# An antibody Fv against cold shock protein CspC

The starting design was an antibody Fv, with heavy (HC) and light (LC) chains, set against the bacterial cold shock protein CspC. All structures and binding effects here were computed, not measured in a laboratory.

Target: MPQGSIKKLTDKGFGFIDLGNGKDLFFHASALQNTSFEELYEGQQVEFTEGQGPKGPRAEDVTPA

Starting design: VH: EVQLVESGGGLVQPGGSLRLSCAASGYNFGLSIVNWVRQAPGKGLEWVGDIFIQLGLINYNQNFKDRFTISRDKSKNTAYLQMNSLRAEDTAVYYCARIYYDKNTGLTMDYWGQGTLVTVSS VL: DIQMTQSPSSLSASVGDRVTITCRASESISEGEGSSLNWFQQKPGKAPKLLIYSTDNLESGVPSRFSGSGSGTDFTLTISSLQPEDFATYYCHQFGYSPDAFGQGTKVEIK

This is the structural model for those sequences.
């Protein structure tokens, strides 16, 4: 399972995962598994599946690591 | 069958107060952003503010922030617009509209209520 | 804050005409996942209806004669062949990192 750290959480229910390669991966709260957006924090390690969204790559099935 | 239904409009005197409700159904309310948008007679659309339902985080159009308050009750699937110190220029149809994430389209403002009329007049 | 300016404010056109409406933002519009440049249609007495989202994507059920384009600060809505049901007011709109903003509207009337 790919891993990364939460870089940014917005006040609009989406955020970005730092992949450690200079690129950030979008996720929406609806992609969360076994957690809620309210419980997340910046710097938190997460596991995810990379998928394709309408505006490019996005994280899917995002869970705490 | 996503629905948004505004209520609470009516006739109120200048200086008065009114609370509007936006009852939401048919979707995961907590994952949405609810927007209040108004339209004075014969005029264009004016954004009033919004609220991200899950966290209760609010953004206001600066023109309204001193008189209007947005809130929600997650248990009732309802967002609110409290309007105080009303003036004649606040006469408008008030709409609520959602921004919601769909995996195929991304974030869109796809559903609006029917609107509720507020008339501020002596 | 971003302000949206539409041009023209109104126009008269005949059925079958090609109609172009422009929208200029006071600042560049972010085109990432968290933001969107949209177009709405509104008929008298009705709520606005989404036509175009994310600059150039048709909302489901919207006829293909509608199209959107643009980037940065300059955006357009085009109706390739105006139909009787298209006489309405059209608004551009943005949401994203700044407060939401609507253009002032463009009224399309029958000639």

Residues are numbered sequentially along each chain. The HC loops lay against the target's D11 to F14, F26 to S30, F37, E38 and R58, while the LC loops reached its K12, F14, F26 and K55. Each design was compared with the parent sequence, the best one so far.

## The heavy chain at target K12 and R58

We began with HC I33V, where the isoleucine rested against target K12. Put simply, the edit made the binder stick more tightly in the prediction, and this became the parent sequence. Valine still met K12, and HC F52 gained target F37, so the smaller side chain may have let its neighbour settle.

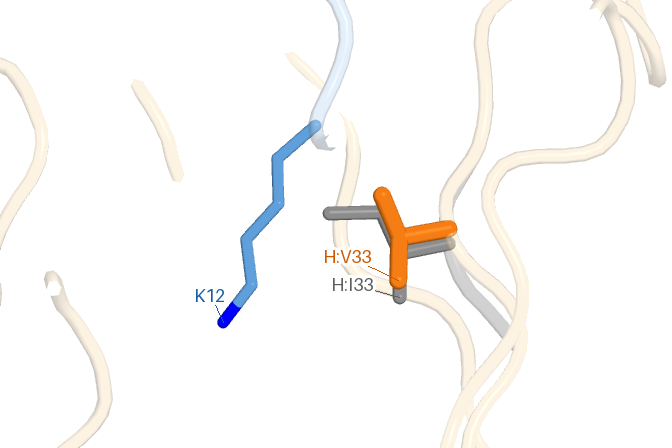
HC I33V beside target K12, with the old side chain gray, the new one orange and target residues blue. The close-ups each come from a single predicted structure, whose polar contacts are dashed; the discussion ignores those that don't recur across predictions.

HC K103Y replaced a lysine whose backbone hydrogen-bonded to target R58. The predicted interaction was essentially undisturbed, and lysine stayed. Tyrosine kept that bond, leaned on R58 and added hydrogen bonds to R58 and E60, which apparently contributed little.

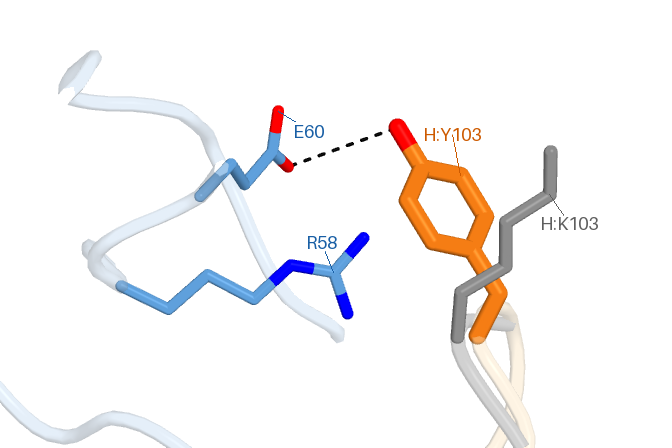
HC K103Y with target R58 and E60.

## The light-chain loops

LC E33I changed a glutamate that touched target F26 and K55 and hydrogen-bonded to the K55 backbone. Predicted binding diminished, and the edit was dropped. Isoleucine kept both contacts, and LC Y97 gained target F16, but the hydrogen bond was gone, which probably explained the cost.

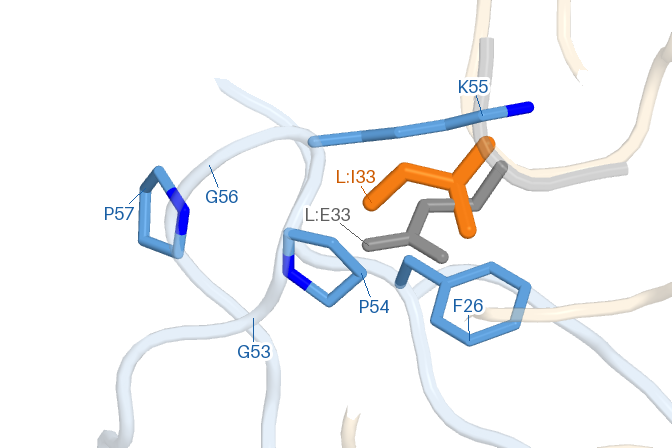
LC E33I with target F26 and G53 through P57.

Next came LC S30G+G32D+P99V. S30 and P99 had no steady target contact, while G32 bonded through its backbone to target K55. With these edits, the complex was expected to form more readily, and all three entered the parent sequence. D32 kept the bond and reached target F16, G30 brushed K55, and V99 brushed K12. LC Y97 gained target K8, T10 and F16, perhaps outweighing lost hydrogen bonds from HC Q54, HC N59 and LC S54. No single edit could be credited.

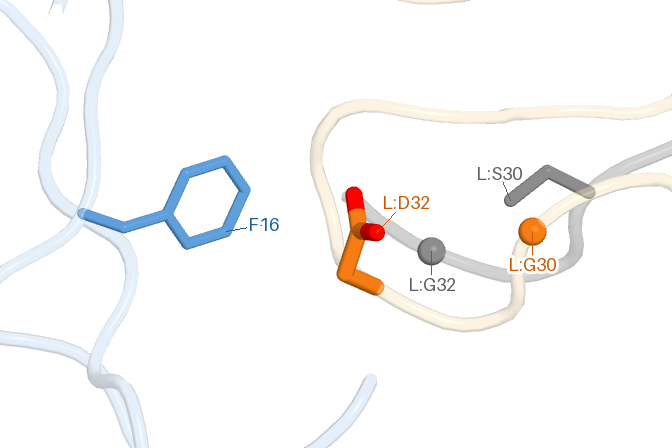
LC G32D and S30G with target F16.

LC G34P replaced a glycine that grazed target F14 and F26. Where it was made, predicted affinity slipped, so glycine stayed. Proline met F14 and F16, but LC D32 lost F16. The rigid ring may have distorted the loop.

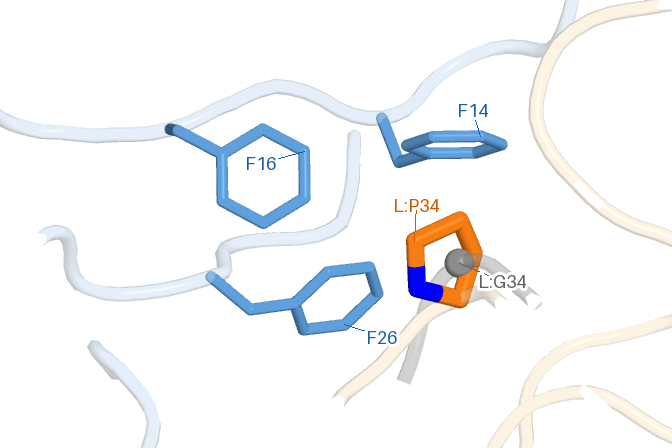
LC G34P with target F14, F16 and F26.

## Around target P54, K12 and K55

HC T105N changed a threonine that only skimmed target P54. Put simply, the modelled binder stuck much as before, and the edit was not kept. Asparagine was just as peripheral, suggesting that little depended on this contact.

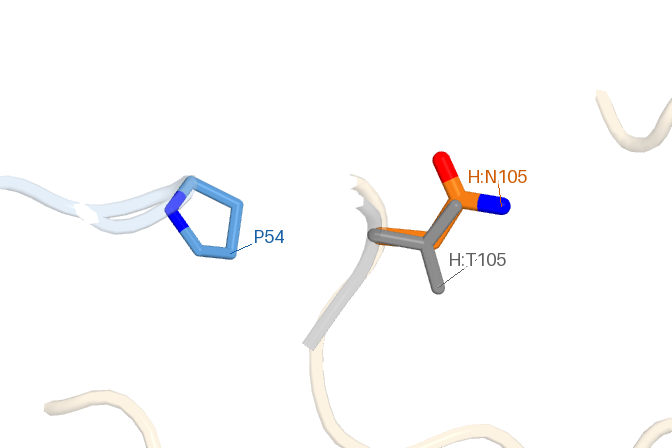
HC T105N with target P54.

HC D50R reversed the charge of an aspartate that formed a salt bridge with target K12. Due to this edit, the predicted interaction was severely undermined, and it was discarded. The variant could not be placed reliably on the target. A bulky positive group facing a lysine would plausibly both repel and crowd it.

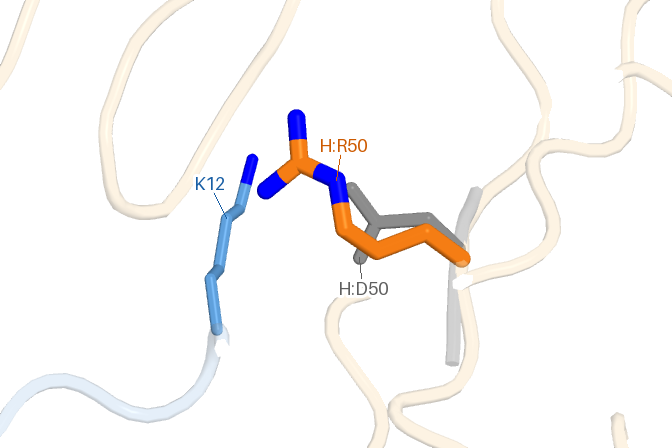
HC D50R, laid onto the earlier design's pose, with target K12.

LC E31D shortened a glutamate at the fringe of target K55. Predicted binding was roughly preserved, and the parent sequence stood. Aspartate kept the charge and the faint contact, so length seemed unimportant here.

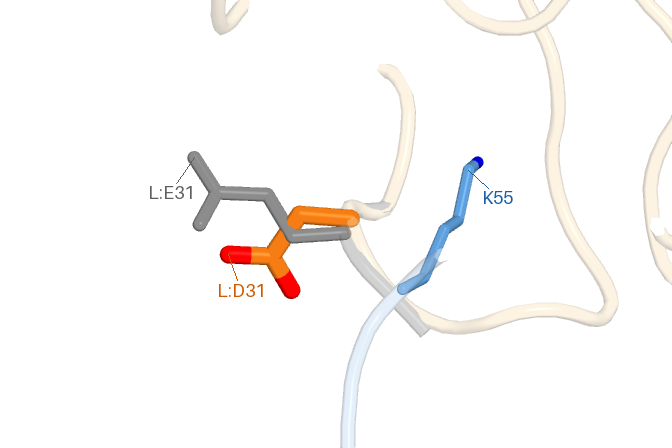
LC E31D with target K55.

## The target's aromatic face and its borders

The next design combined HC L55Y with LC E33D+G34L. L55 had touched target E38, E33 had touched F26, P54 and K55, and G34 had grazed F14 and F26. The complex was predicted to form far less readily, and none of the edits was kept. HC Y55 spread over target S36 to E38, bonding to the F37 backbone, and LC L34 met F14. However, LC D33 retained only F26, LC S35 lost its bond to K55, and HC L31 lost A29. A loosened hold on K55 may have mattered, but the edits could not be separated.

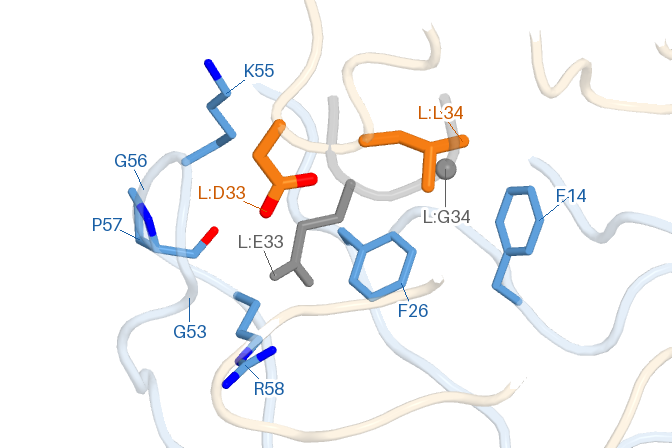
LC E33D and G34L with target F14, F26, G53 and K55 through R58.

LC G96P replaced a glycine in light contact with target K12 and F14. Computed affinity slipped, and glycine remained. Proline brushed only K12, and neighbouring LC Y97 lost target K8, possibly because the loop needed a backbone shape that suited glycine.

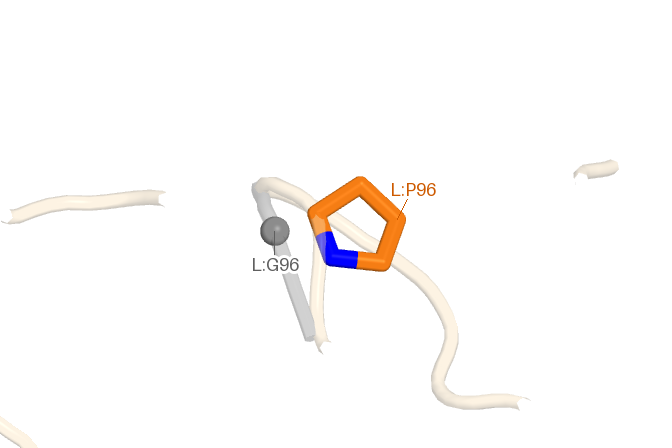
Close-up of LC G96P, with no target residue near enough to draw.

HC Y101F removed the hydroxyl from a tyrosine that lay against target F26, H28 and R58 and hydrogen-bonded to R58. Put simply, the binder was predicted to stick more tightly, and this became the parent sequence. Phenylalanine kept the ring contacts without the bond. Burying a hydroxyl costs it contact with water, and the bond may not have repaid that.

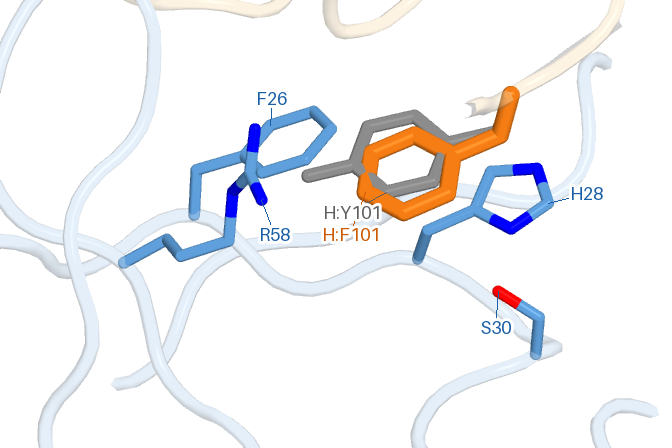
HC Y101F with target F26, H28, S30 and R58.

HC F52Y added a hydroxyl to a ring resting on target D11, K12 and G13. The modelled interaction was largely undisturbed, so phenylalanine stayed. Tyrosine held those contacts and also reached F37, suggesting that the shared ring did the work.

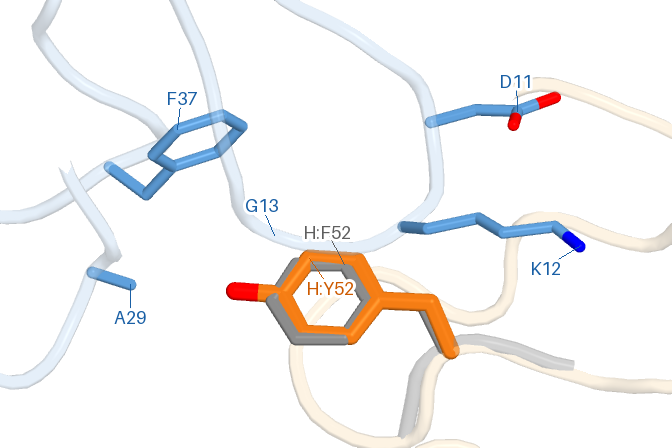
HC F52Y with target D11, K12, G13, A29 and F37.

HC L107T changed a leucine nestled against target F14 and F26. Predicted binding diminished sharply, and the edit was rejected. Threonine made no steady target contact, HC F52 lost D11, and backbone bonds from HC K103 to R58 and LC G30 to K55 disappeared. Despite contacts gained by LC E33 and F95, the short, polar residue probably left the aromatic patch poorly covered.

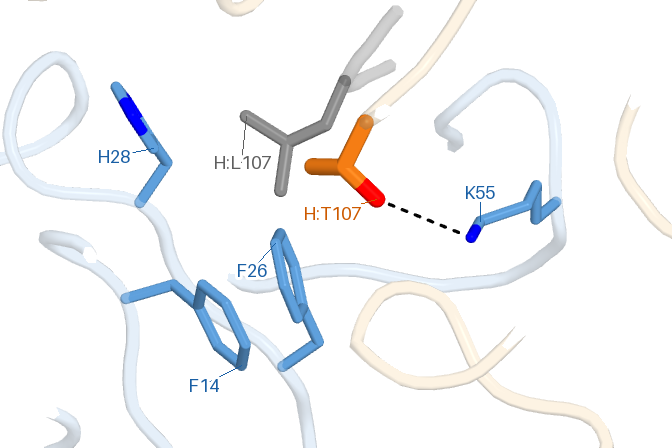
HC L107T with target F14, F26, H28 and K55.

## Polar contacts and the rim

LC S35K replaced a serine whose backbone bonded to target K55. The complex was expected to form about as readily, and serine stayed. Lysine kept the bond, which needs no particular side chain, while LC F95 gained target K12 and F14 without evident benefit.

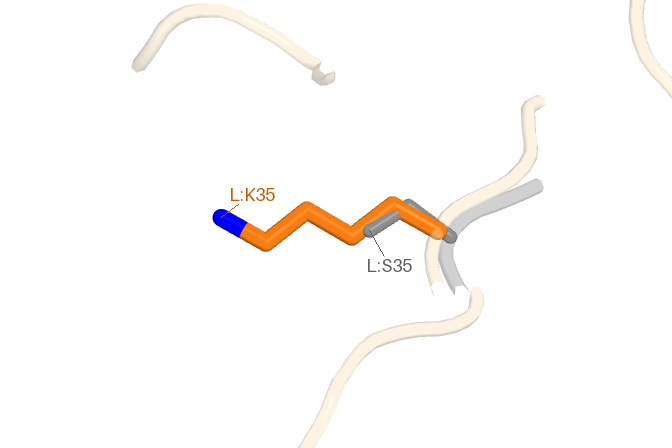
Close-up of LC S35K, with no target residue near enough to draw.

Then came HC L31I+N104D with LC G96A. L31 had rested on target A29 and S30, N104 had skimmed P54, and G96 had grazed K12 and F14. Where these edits were made, predicted affinity slipped, and all were dropped. HC I31 shifted to H28, and D104 still skimmed P54. LC A96 and Y97 made backbone bonds to K12, but LC S98 and D100 lost their hydrogen bond and salt bridge to it, and Y97 lost T10. That rearrangement may have been costly, though no edit was isolated.

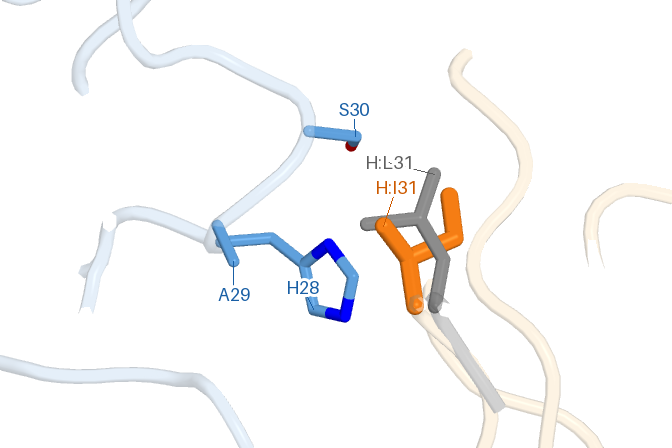
HC L31I with target H28, A29 and S30.

HC D50T put a neutral residue in place of the aspartate paired with target K12. Put simply, the modelled binder stuck less tightly, and aspartate remained. Threonine touched K12 without a salt bridge, and LC G30 lost its bond to K55. Together with the larger loss for arginine, this pointed to a need for negative charge.

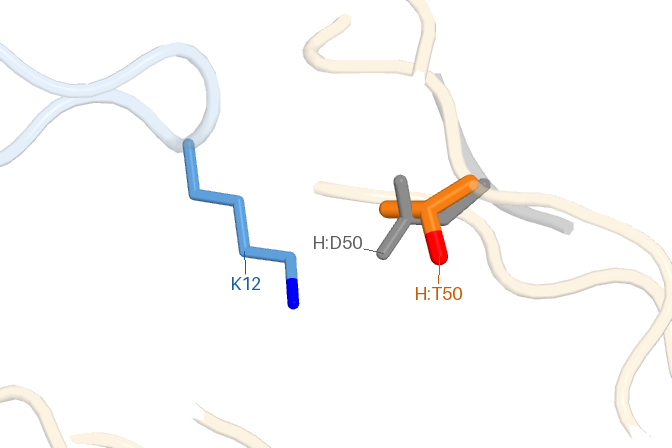
HC D50T with target K12.

LC S35A trimmed the serine whose backbone held target K55. The predicted interaction was essentially undisturbed, and the parent sequence stood. As with lysine, the bond survived and LC F95 gained target K12 and F14, so the serine hydroxyl seemed dispensable.

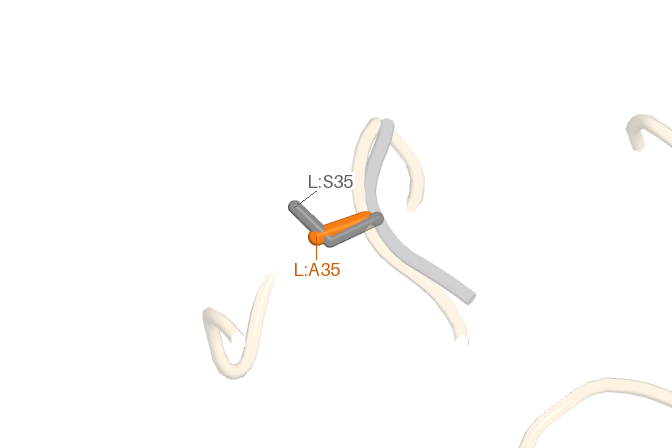
Close-up of LC S35A, with no target residue near enough to draw.

HC K103R exchanged the lysine, with its backbone bond to target R58, for another positive residue. Predicted binding was about the same, and lysine stayed. Arginine kept the bond and added a salt bridge to target E60. As with tyrosine, the backbone seemed to be what counted.

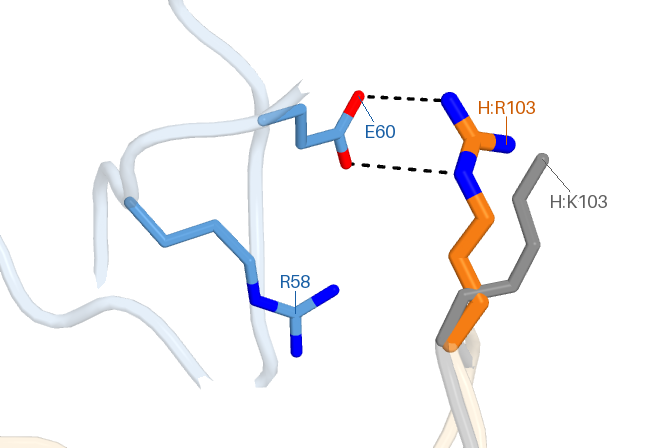
HC K103R with target R58 and E60.

## What the target wants

The best design carried HC I33V+Y101F and LC S30G+G32D+P99V. Its predicted binding was far better than at the start, and its interface was modelled with confidence.

Final design: VH: EVQLVESGGGLVQPGGSLRLSCAASGYNFGLSVVNWVRQAPGKGLEWVGDIFIQLGLINYNQNFKDRFTISRDKSKNTAYLQMNSLRAEDTAVYYCARIYFDKNTGLTMDYWGQGTLVTVSS VL: DIQMTQSPSSLSASVGDRVTITCRASESIGEDEGSSLNWFQQKPGKAPKLLIYSTDNLESGVPSRFSGSGSGTDFTLTISSLQPEDFATYYCHQFGYSVDAFGQGTKVEIK

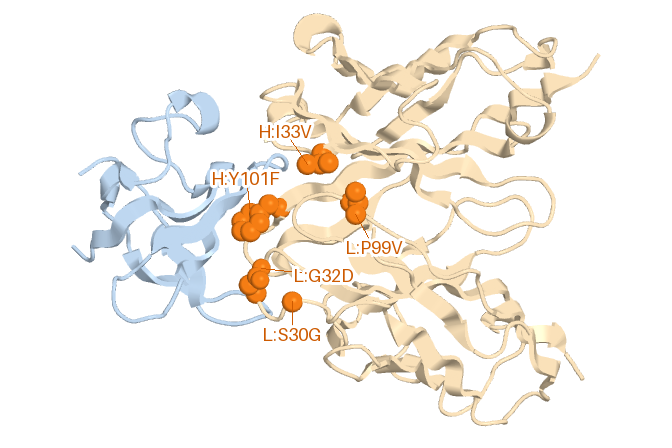
The final complex, with the target pale blue, the binder pale orange and side chains that differ from the start as orange spheres.

The predictions favored hydrophobic cover for the target's aromatic face: leucine at HC 107 against F14 and F26, and phenylalanine at HC 101 against F26, H28 and R58. LC Y97 and D32 extended the contact to target F16, though neither was tested alone.

Around target K12, they favored aspartate at HC 50 and valine at HC 33, with either aromatic ring tried at HC 52 and LC D100 supplying another salt bridge. They also favored glutamate at LC 33, which in the final model touched target F26 and P54 and paired with R58. Backbone bonds held target K55 and R58, and the side chains tried at LC 35 and HC 103 made little difference.

The predictions argued against losing or reversing the charge at HC 50, a small polar residue at HC 107, isoleucine at LC 33, and proline in place of the glycines at LC 34 and 96.